# Protein archease: what does this target want from an antibody?

Target, protein archease from Chloroflexota: MGFNEIKHTADWALLIWGENIETLFKEAARGMYALMSAQSSQTPRRIYEFSTYQTNLESQLVSFLSELLYCTEQEELIFDSFYFKLSDGGFAVKMEGSNITSIQRQIKAVTFHNLEIKQSNQGYQVEIVFDV

Starting design and first parent sequence, an antibody Fv with VH and VL each numbered sequentially from its first residue: VH: EVQLQQSGPELVQPGASVKISCKTSGYDLFEFIVHWVKQSHGKSLEWIGGIDEDSGQASYKQSFKDKATLTVDKSSSTAYMELNSLTSEDSAVYYCATGASVYWGQGTLVTVSA VL: DILLTQSPAILSVSPGERVSFSCRASQSVGTRLHWFQQRINGSPRLLIEYASLSMSGIPSRFSGSGSGTDFTLTINSVESEDIADYYCQQPGPNRFTFGSGTKLEIK

Backbone model:
Amino acid sequence: MGFNEIKHTADWALLIWGENIETLFKEAARGMYALMSAQSSQTPRRIYEFSTYQTNLESQLVSFLSELLYCTEQEELIFDSFYFKLSDGGFAVKMEGSNITSIQRQIKAVTFHNLEIKQSNQGYQVEIVFDV
Amino acid sequence: EVQLQQSGPELVQPGASVKISCKTSGYDLFEFIVHWVKQSHGKSLEWIGGIDEDSGQASYKQSFKDKATLTVDKSSSTAYMELNSLTSEDSAVYYCATGASVYWGQGTLVTVSA
Amino acid sequence: DILLTQSPAILSVSPGERVSFSCRASQSVGTRLHWFQQRINGSPRLLIEYASLSMSGIPSRFSGSGSGTDFTLTINSVESEDIADYYCQQPGPNRFTFGSGTKLEIK
């Protein structure tokens, strides 16, 4: 599992990999927060839920990360704990986190640009491009 | 398939309290938080609050913080909402919902007699 | 807090007509906007999640569109069983906001 920033002249991008879809999504969230240089307090802890009945993995990933961006913008929250429930009928996650204390770079949106979750001998990987 | 069964209608006097139950049966992977919603006659839906079934941590709309108390009994898969200091403005149908608002109880009518 | 304004309050149409329900958010919510149907004496029923994604089992005549602040629910050819109130809803972290609703009547 892991992530790495991909440097391009105009793009903000991550390469993300994980053993399974749950790990891939968790590392995508961690990588996105790392790109933002986001820091949080320890307390108070807030619990949020997110779900979608979409079954397309790329759409689920974009919706998940977009929900995280929304929470950061609207509630000043970031999350460091994720409990996923995955099924053929959709995706749900219970997320726990706390208020941001600093953030250095803003992300406007998660994009579908060349978005494809690929199965590899290491599990799954994906390249994600952000609009900044 | 998930079903939410709410307790029956309540006729109560002003100043009293009422406790509404919401029992979940069946199976679904999307059951984290039980939400409670008020609908006064001829009016829109108004979110009251939600409670995490595992931890019992509750969140409330500001206008309901002093009116409603949410609890959960995890062993019986039952959530509760207690409404205190009832007035005629509390007369409404109250719903519970879970599964990201896909599964709804049948509603509980509360009537506060004048 | 996000305010959801639905218009009009009442839509009165004939069977087979196309009808559109409007919902406007007080600030951008991206695609985080859901549509519910509530028949008389019934519980709310989720039709469309995330502006345009139909729930399983929802008739194909229902569709949703929009992003940002302006959202539309459309019934391509209204049927008598579509008589209901329709609500938009914005999910938030540990809160939900419902619109004021639009009543659909069939003449």

Every structure and binding effect described here is computed, not measured at the bench.

## VL R32Y and VL N94D

Problem: In the parent sequence, VL R32 in CDR-L1 packs on the target's E67 and Y70 and forms a salt bridge with E67. VL N94 in CDR-L3 only grazes the target's R46, I47 and Y48. What happens when R32Y and N94D are made together?

Solution: Predicted affinity falls sharply, and the parent sequence stays as it was. The model finds no dependable placement for this variant, so there are no new contacts to interpret. R32Y removes a positive charge facing E67 while N94D adds a negative one, but the pair cannot show which edit matters more.

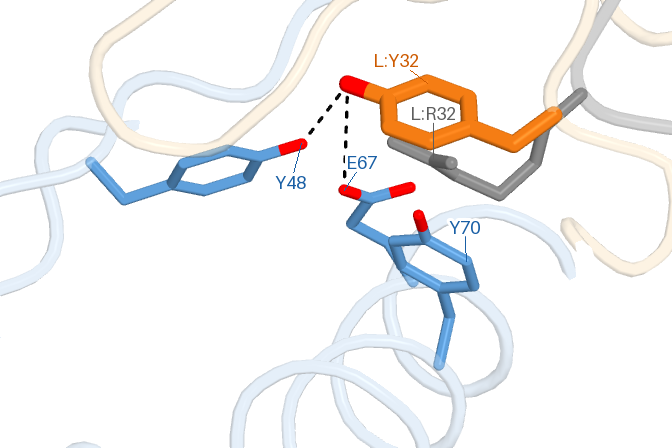
Close-up of VL R32Y, with the old side chain in gray, the new one in orange and the target's Y48, E67 and Y70 in blue. These views use one predicted model apiece and draw its polar contacts as dashes; some don't hold up in repeat predictions, and the text doesn't count them.

## VH F30I and VH Q57S

Problem: VH F30 in CDR-H1 packs on the target's Y53, G90, F91 and A92. VH Q57 in CDR-H2 packs on I47. How does the variant with F30I and Q57S compare with the parent sequence?

Solution: This variant is predicted to diminish binding, so neither edit is kept. I30 holds the old contacts and adds K85, while S57 loses its steady contact with the target, probably because serine is shorter than glutamine. VH F32 gains contact with E49, and VH Y103 with Y53. Which edit does the damage remains open.

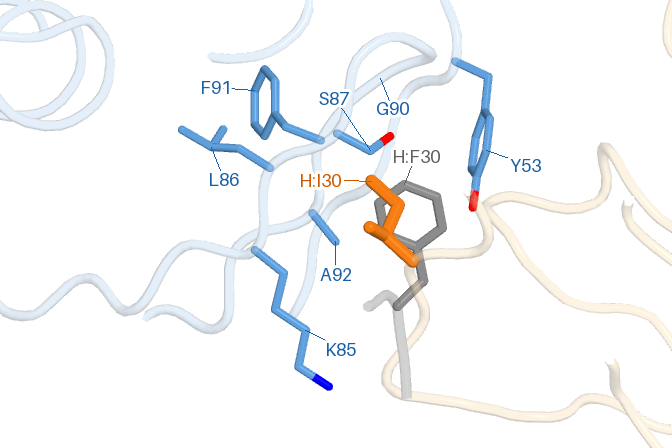
Close-up of VH F30I with the target's Y53, K85, L86, S87, G90, F91 and A92.

## VH D54Y, VH Q57M and VL M55A

Problem: VH D54 in CDR-H2 forms a salt bridge with the target's K94, and its neighbor VH Q57 packs on I47. VL M55 in CDR-L2 packs on Y53. What do D54Y, Q57M and M55A do as a set?

Solution: The modelled interaction gets weaker, and the parent sequence is unchanged. Y54 merely brushes K94, M57 packs on R45 and I47, and A55 has no steady contact. Alanine is probably too small to replace methionine's contact with Y53, though three simultaneous edits prevent any firm assignment of blame.

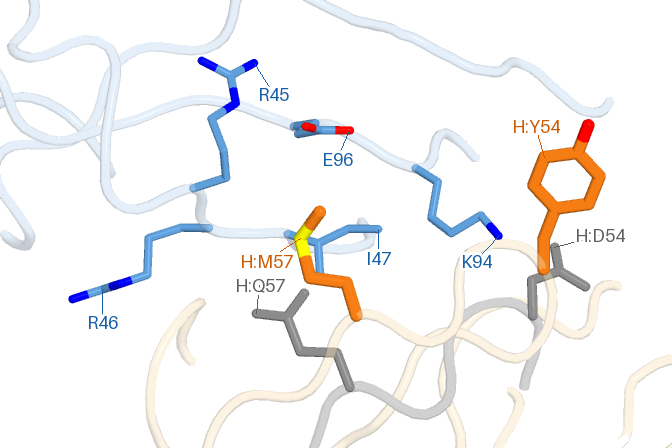
Close-up of VH Q57M and VH D54Y with the target's R45, R46, I47, K94 and E96.

## VH I33S and VL P93F

Problem: VH I33 in CDR-H1 packs on the target's E49 and bonds to it through its backbone. VL P93 in CDR-L3 packs on Y48, C71 and E75. Would I33S plus P93F help or hurt?

Solution: Predicted affinity rises, and both edits pass into the new parent sequence. S33 hydrogen-bonds to E49, and F93 packs on Y48, Y70, C71, E75 and L77. VH Q57 loses its contact with I47. A plausible reason is that phenylalanine's larger aromatic side chain covers more of the target than proline, but the share owed to each edit is unknown.

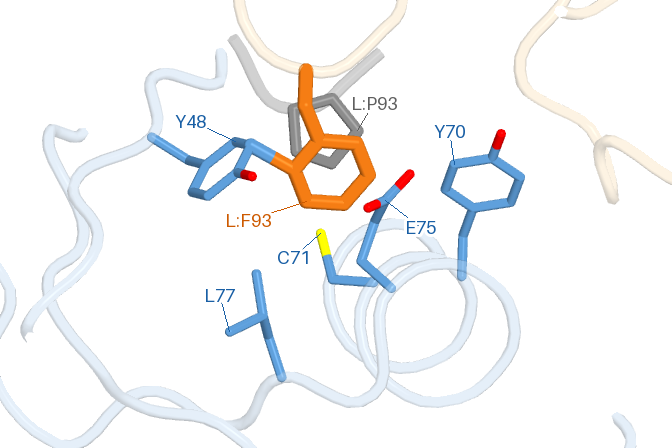
Close-up of VL P93F with the target's Y48, Y70, C71, E75 and L77.

## VL L53N and VL R95T

Problem: VL L53 in CDR-L2 packs on the target's Q54. VL R95 in CDR-L3 has no steady contact in this parent sequence. Where does the pair L53N and R95T leave binding?

Solution: Predicted affinity is essentially unchanged, and neither edit is carried forward. N53 still packs on Q54 and adds a hydrogen bond to it, while T95 remains without steady contact. VL N94 gains contacts with Y48 and E49, but VL E49 loses its hydrogen bond to Q54. Gains and losses may simply offset each other.

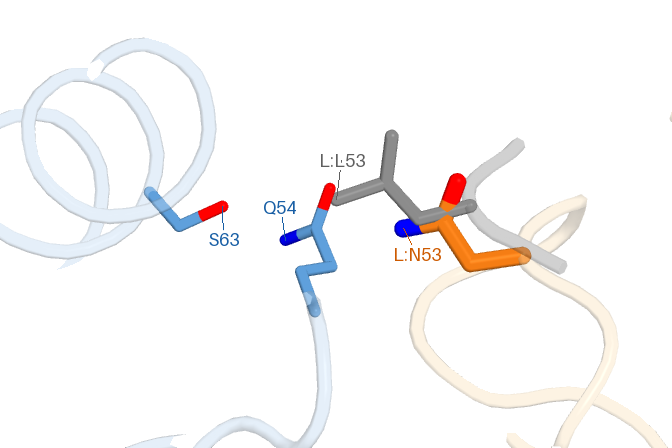
Close-up of VL L53N with the target's Q54 and S63.

## VH F30L, VH D54Y and VL L53G

Problem: In the current parent sequence, VH F30 packs on the target's K85, VH D54 forms a salt bridge with K94, and VL L53 packs on Q54. What is the combined effect of F30L, D54Y and L53G?

Solution: The modelled interaction gets stronger, and all three edits join the parent sequence. Their own contacts do not explain it: L30 and Y54 have no steady target contact, and G53 scarcely meets Q54. The gains lie elsewhere, with VH Y103 hydrogen-bonding to D88, VL Y50 packing on S63 and the backbone of VL S54 bonding to that of T55. No single edit can be credited.

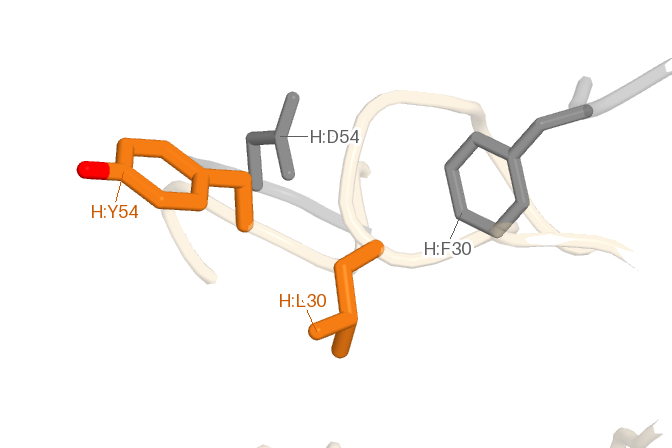
Close-up of VH F30L and VH D54Y, with the old binder laid onto the new pose and no target residue close enough to be drawn.

## VH Y27R, VL G53Y and VL S56A

Problem: VH Y27 in CDR-H1 has no steady target contact. In CDR-L2, VL G53 and VL S56 lightly touch the target's Q54 and T55, respectively. How does the variant with Y27R, G53Y and S56A fare?

Solution: It is predicted to diminish binding, and the parent sequence stands. Y53 does pack on Q54, but R27 and A56 make no steady contact. The whole pose shifts, losing the VH Y103 bond to D88 and the VL Y50 contact with S63. The bulk of tyrosine at position 53 may contribute to that shift, although the other edits could too.

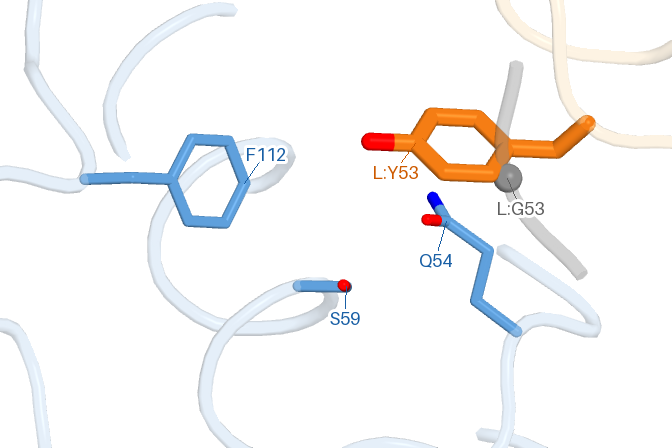
Close-up of VL G53Y with the target's Q54, S59 and F112.

## VH E31K and VL G30Y

Problem: VH E31 in CDR-H1 packs on the target's Y83, and its backbone bonds to K94. VL G30 in CDR-L1 has no steady contact. What follows from E31K and G30Y together?

Solution: Predicted affinity rises, and both edits enter the parent sequence. K31 keeps the contacts E31 had, while Y30 now packs on Y70. VH Y54 also gains contact with K94, though VL F93 exchanges E75 and L77 for E49. The new contact between two aromatic residues, Y30 and the target's Y70, is a likely contributor; the effect of E31K alone is not resolved.

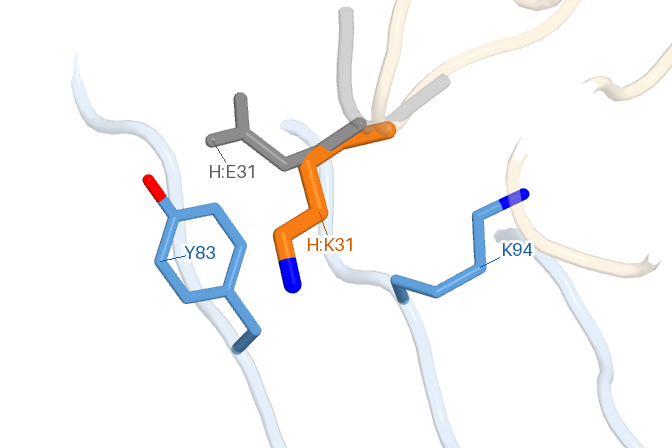
Close-up of VH E31K with the target's Y83 and K94.

## VL R32L and VL S54N

Problem: VL R32 forms a salt bridge with the target's E67 and packs on Y70. VL S54 in CDR-L2 bonds to T55 through its backbone. Does replacing them with R32L and S54N change the prediction?

Solution: Barely: predicted affinity stays about level, and neither edit is retained. L32 packs on S66, E67 and Y70, and N54 keeps the backbone bonds to T55. Leucine's apolar contacts may make up for the lost charge pairing, which suggests that the salt bridge is useful but not indispensable.

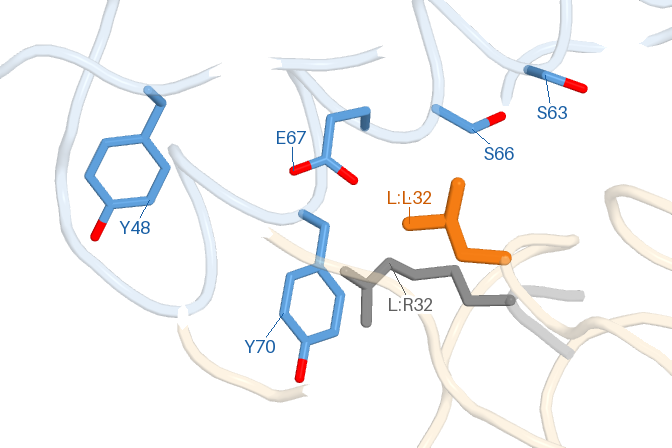
Close-up of VL R32L with the target's Y48, S63, S66, E67 and Y70.

## VL S54L and VL F93P

Problem: VL S54 bonds to the target's T55 through its backbone, and VL F93 packs on Y48 and E49. What if S54L is paired with F93P, which restores the starting residue at position 93?

Solution: Predicted affinity drops steeply, and the parent sequence is kept. L54 has no steady contact, P93 packs on Y48, C71 and E75, and the pose shifts. VH K31 loses both Y83 and K94. Leucine's bulk may fit poorly beside T55, but the loss of phenylalanine at 93 is an equally open explanation.

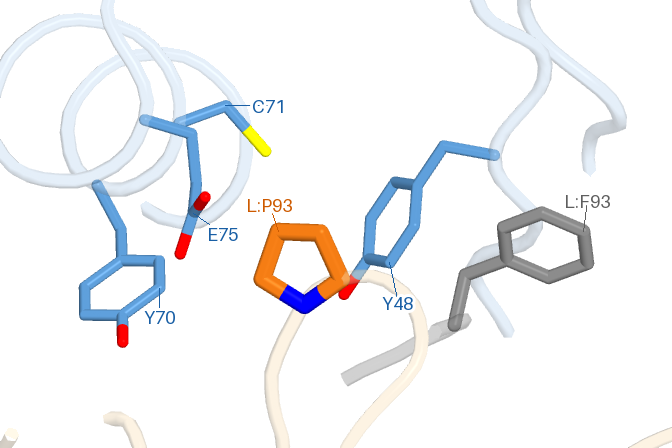
Close-up of VL F93P, with the old binder laid onto the new pose and the target's Y48, Y70, C71 and E75.

## VH A100I, VH V102L and VL G53N

Problem: VH A100 and VH V102, both in CDR-H3, pack on the target's Y53. VL G53 only skims Q54. Can A100I, V102L and G53N improve on the parent sequence?

Solution: The modelled interaction is neither clearly stronger nor clearly weaker, so the parent sequence remains. I100 packs on E49, S51 and A92, and N53 hydrogen-bonds to the backbone of Y53. Against that, L102 has no steady contact and VH Y103 loses its bond to D88. New apolar contact from isoleucine is probably balanced by these losses.

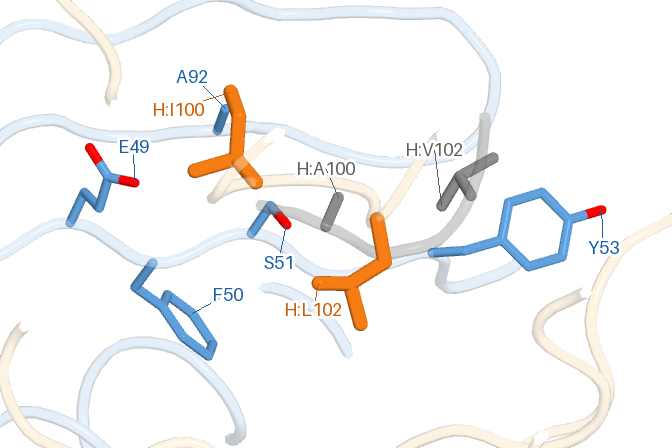
Close-up of VH A100I and VH V102L with the target's E49, F50, S51, Y53 and A92.

## VH D28G and VH A100I

Problem: VH D28 in CDR-H1 scarcely reaches the target's Y83, while VH A100 packs on Y53. What is the result of D28G together with A100I?

Solution: This variant is predicted to diminish binding by a large margin, and both edits are dropped. I100 packs on S51, and G28 only grazes K85. VH K31 and VH F32 lose Y83, and VH Y54 loses K94. A100I also occurs in the level variant above, so suspicion leans toward D28G, but D28's slight contact does not explain so large a fall.

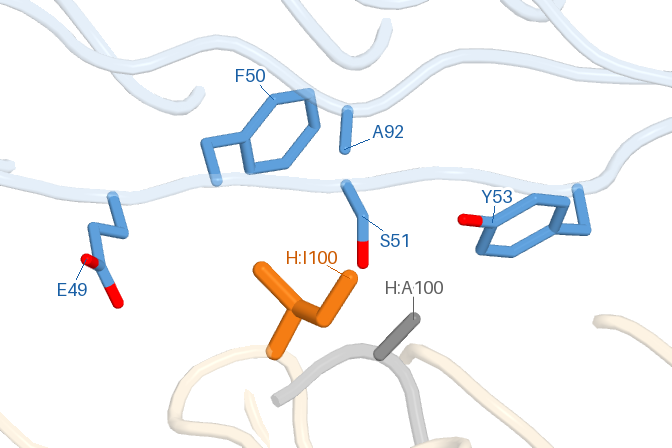
Close-up of VH A100I with the target's E49, F50, S51, Y53 and A92.

## VH L30E and VL S54L

Problem: VH L30 has no steady target contact, whereas VL S54 bonds to the target's T55 through its backbone. How do L30E and S54L together affect binding?

Solution: Predicted affinity falls, leaving the parent sequence in place. E30 makes no steady contact, and L54 hardly meets Q54 and T55. The loss of the backbone bonds at position 54 is the likelier cause, since leucine is bulkier than serine, but L30E has not been tested apart from it.

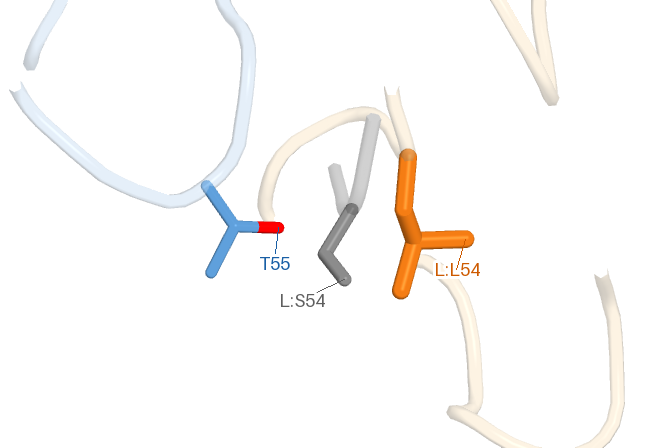
Close-up of VL S54L with the target's T55.

## VH Y54E and VL G53N

Problem: VH Y54 packs on the target's I47 and K94, and VL G53 lightly touches Q54. Is the variant with Y54E and G53N stronger or weaker than the parent sequence?

Solution: The modelled interaction gets weaker, and the parent sequence is unchanged. E54 gains a salt bridge with K94, and N53 packs on Q54, yet VL Y50 loses S63 and VL S54 loses a backbone bond with T55. Glutamate probably gains charge pairing at the expense of tyrosine's packing on I47, though G53N may share the blame.

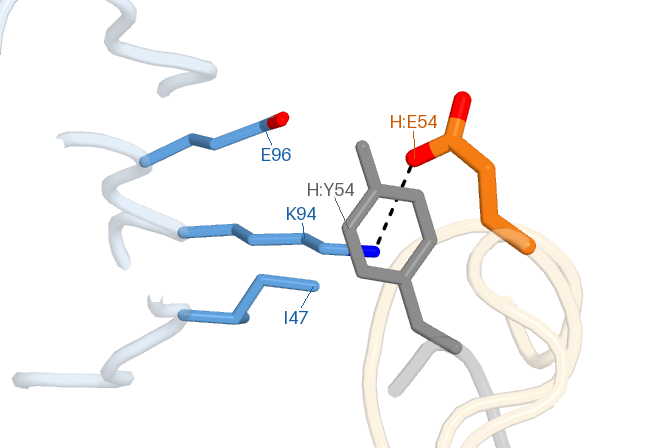
Close-up of VH Y54E with the target's I47, K94 and E96.

## The final design

The last parent sequence is the overall best, with predicted affinity far above the starting design. It carries VH F30L, E31K, I33S and D54Y, and VL G30Y, L53G and P93F.

Final design, VH and VL: VH: EVQLQQSGPELVQPGASVKISCKTSGYDLLKFSVHWVKQSHGKSLEWIGGIDEYSGQASYKQSFKDKATLTVDKSSSTAYMELNSLTSEDSAVYYCATGASVYWGQGTLVTVSA VL: DILLTQSPAILSVSPGERVSFSCRASQSVYTRLHWFQQRINGSPRLLIEYASGSMSGIPSRFSGSGSGTDFTLTINSVESEDIADYYCQQPGFNRFTFGSGTKLEIK

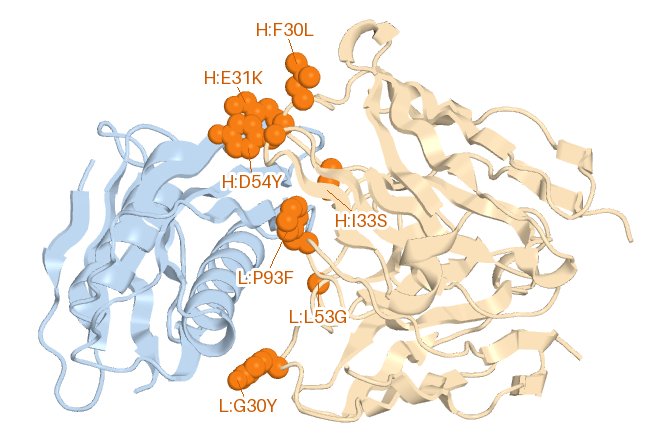
The whole final complex, with the target in pale blue, the binder in pale orange and the side chains that differ from the start as orange spheres.

## What this target wants from a binder

The predictions favor a VH that grips the strands around the target's E49 and K94. In CDR-H1, F32 supplies broad aromatic packing and S33 a small polar partner for E49. In CDR-H2, D52 pairs with K94, while tyrosine at 54 can pack on I47 and K94. Tyrosine there appears in both a weaker and a stronger variant, so its value depends on what surrounds it. In CDR-H3, small apolar A100 and V102 meet Y53, and Y103 can reach D88.

On the VL side, aromatic side chains at 30 and 93 suit the surface around Y70 and Y48, though each arrived with another edit. Position 32 favors arginine opposite E67; leucine is tolerated, while tyrosine appears only in a much weaker variant. Position 54 favors a small or polar residue that keeps the backbone bonds to T55, such as serine or asparagine. Glycine at 53 belongs to the best design, but asparagine there gives mixed results.

The predictions advise against leucine at VL 54, which accompanies a fall both times it is tried, and urge caution with glycine at VH 28 and a return to proline at VL 93. They also warn against judging an edit by its new contact alone: a gained salt bridge or packing contact can coincide with weaker predicted binding when contacts elsewhere are lost.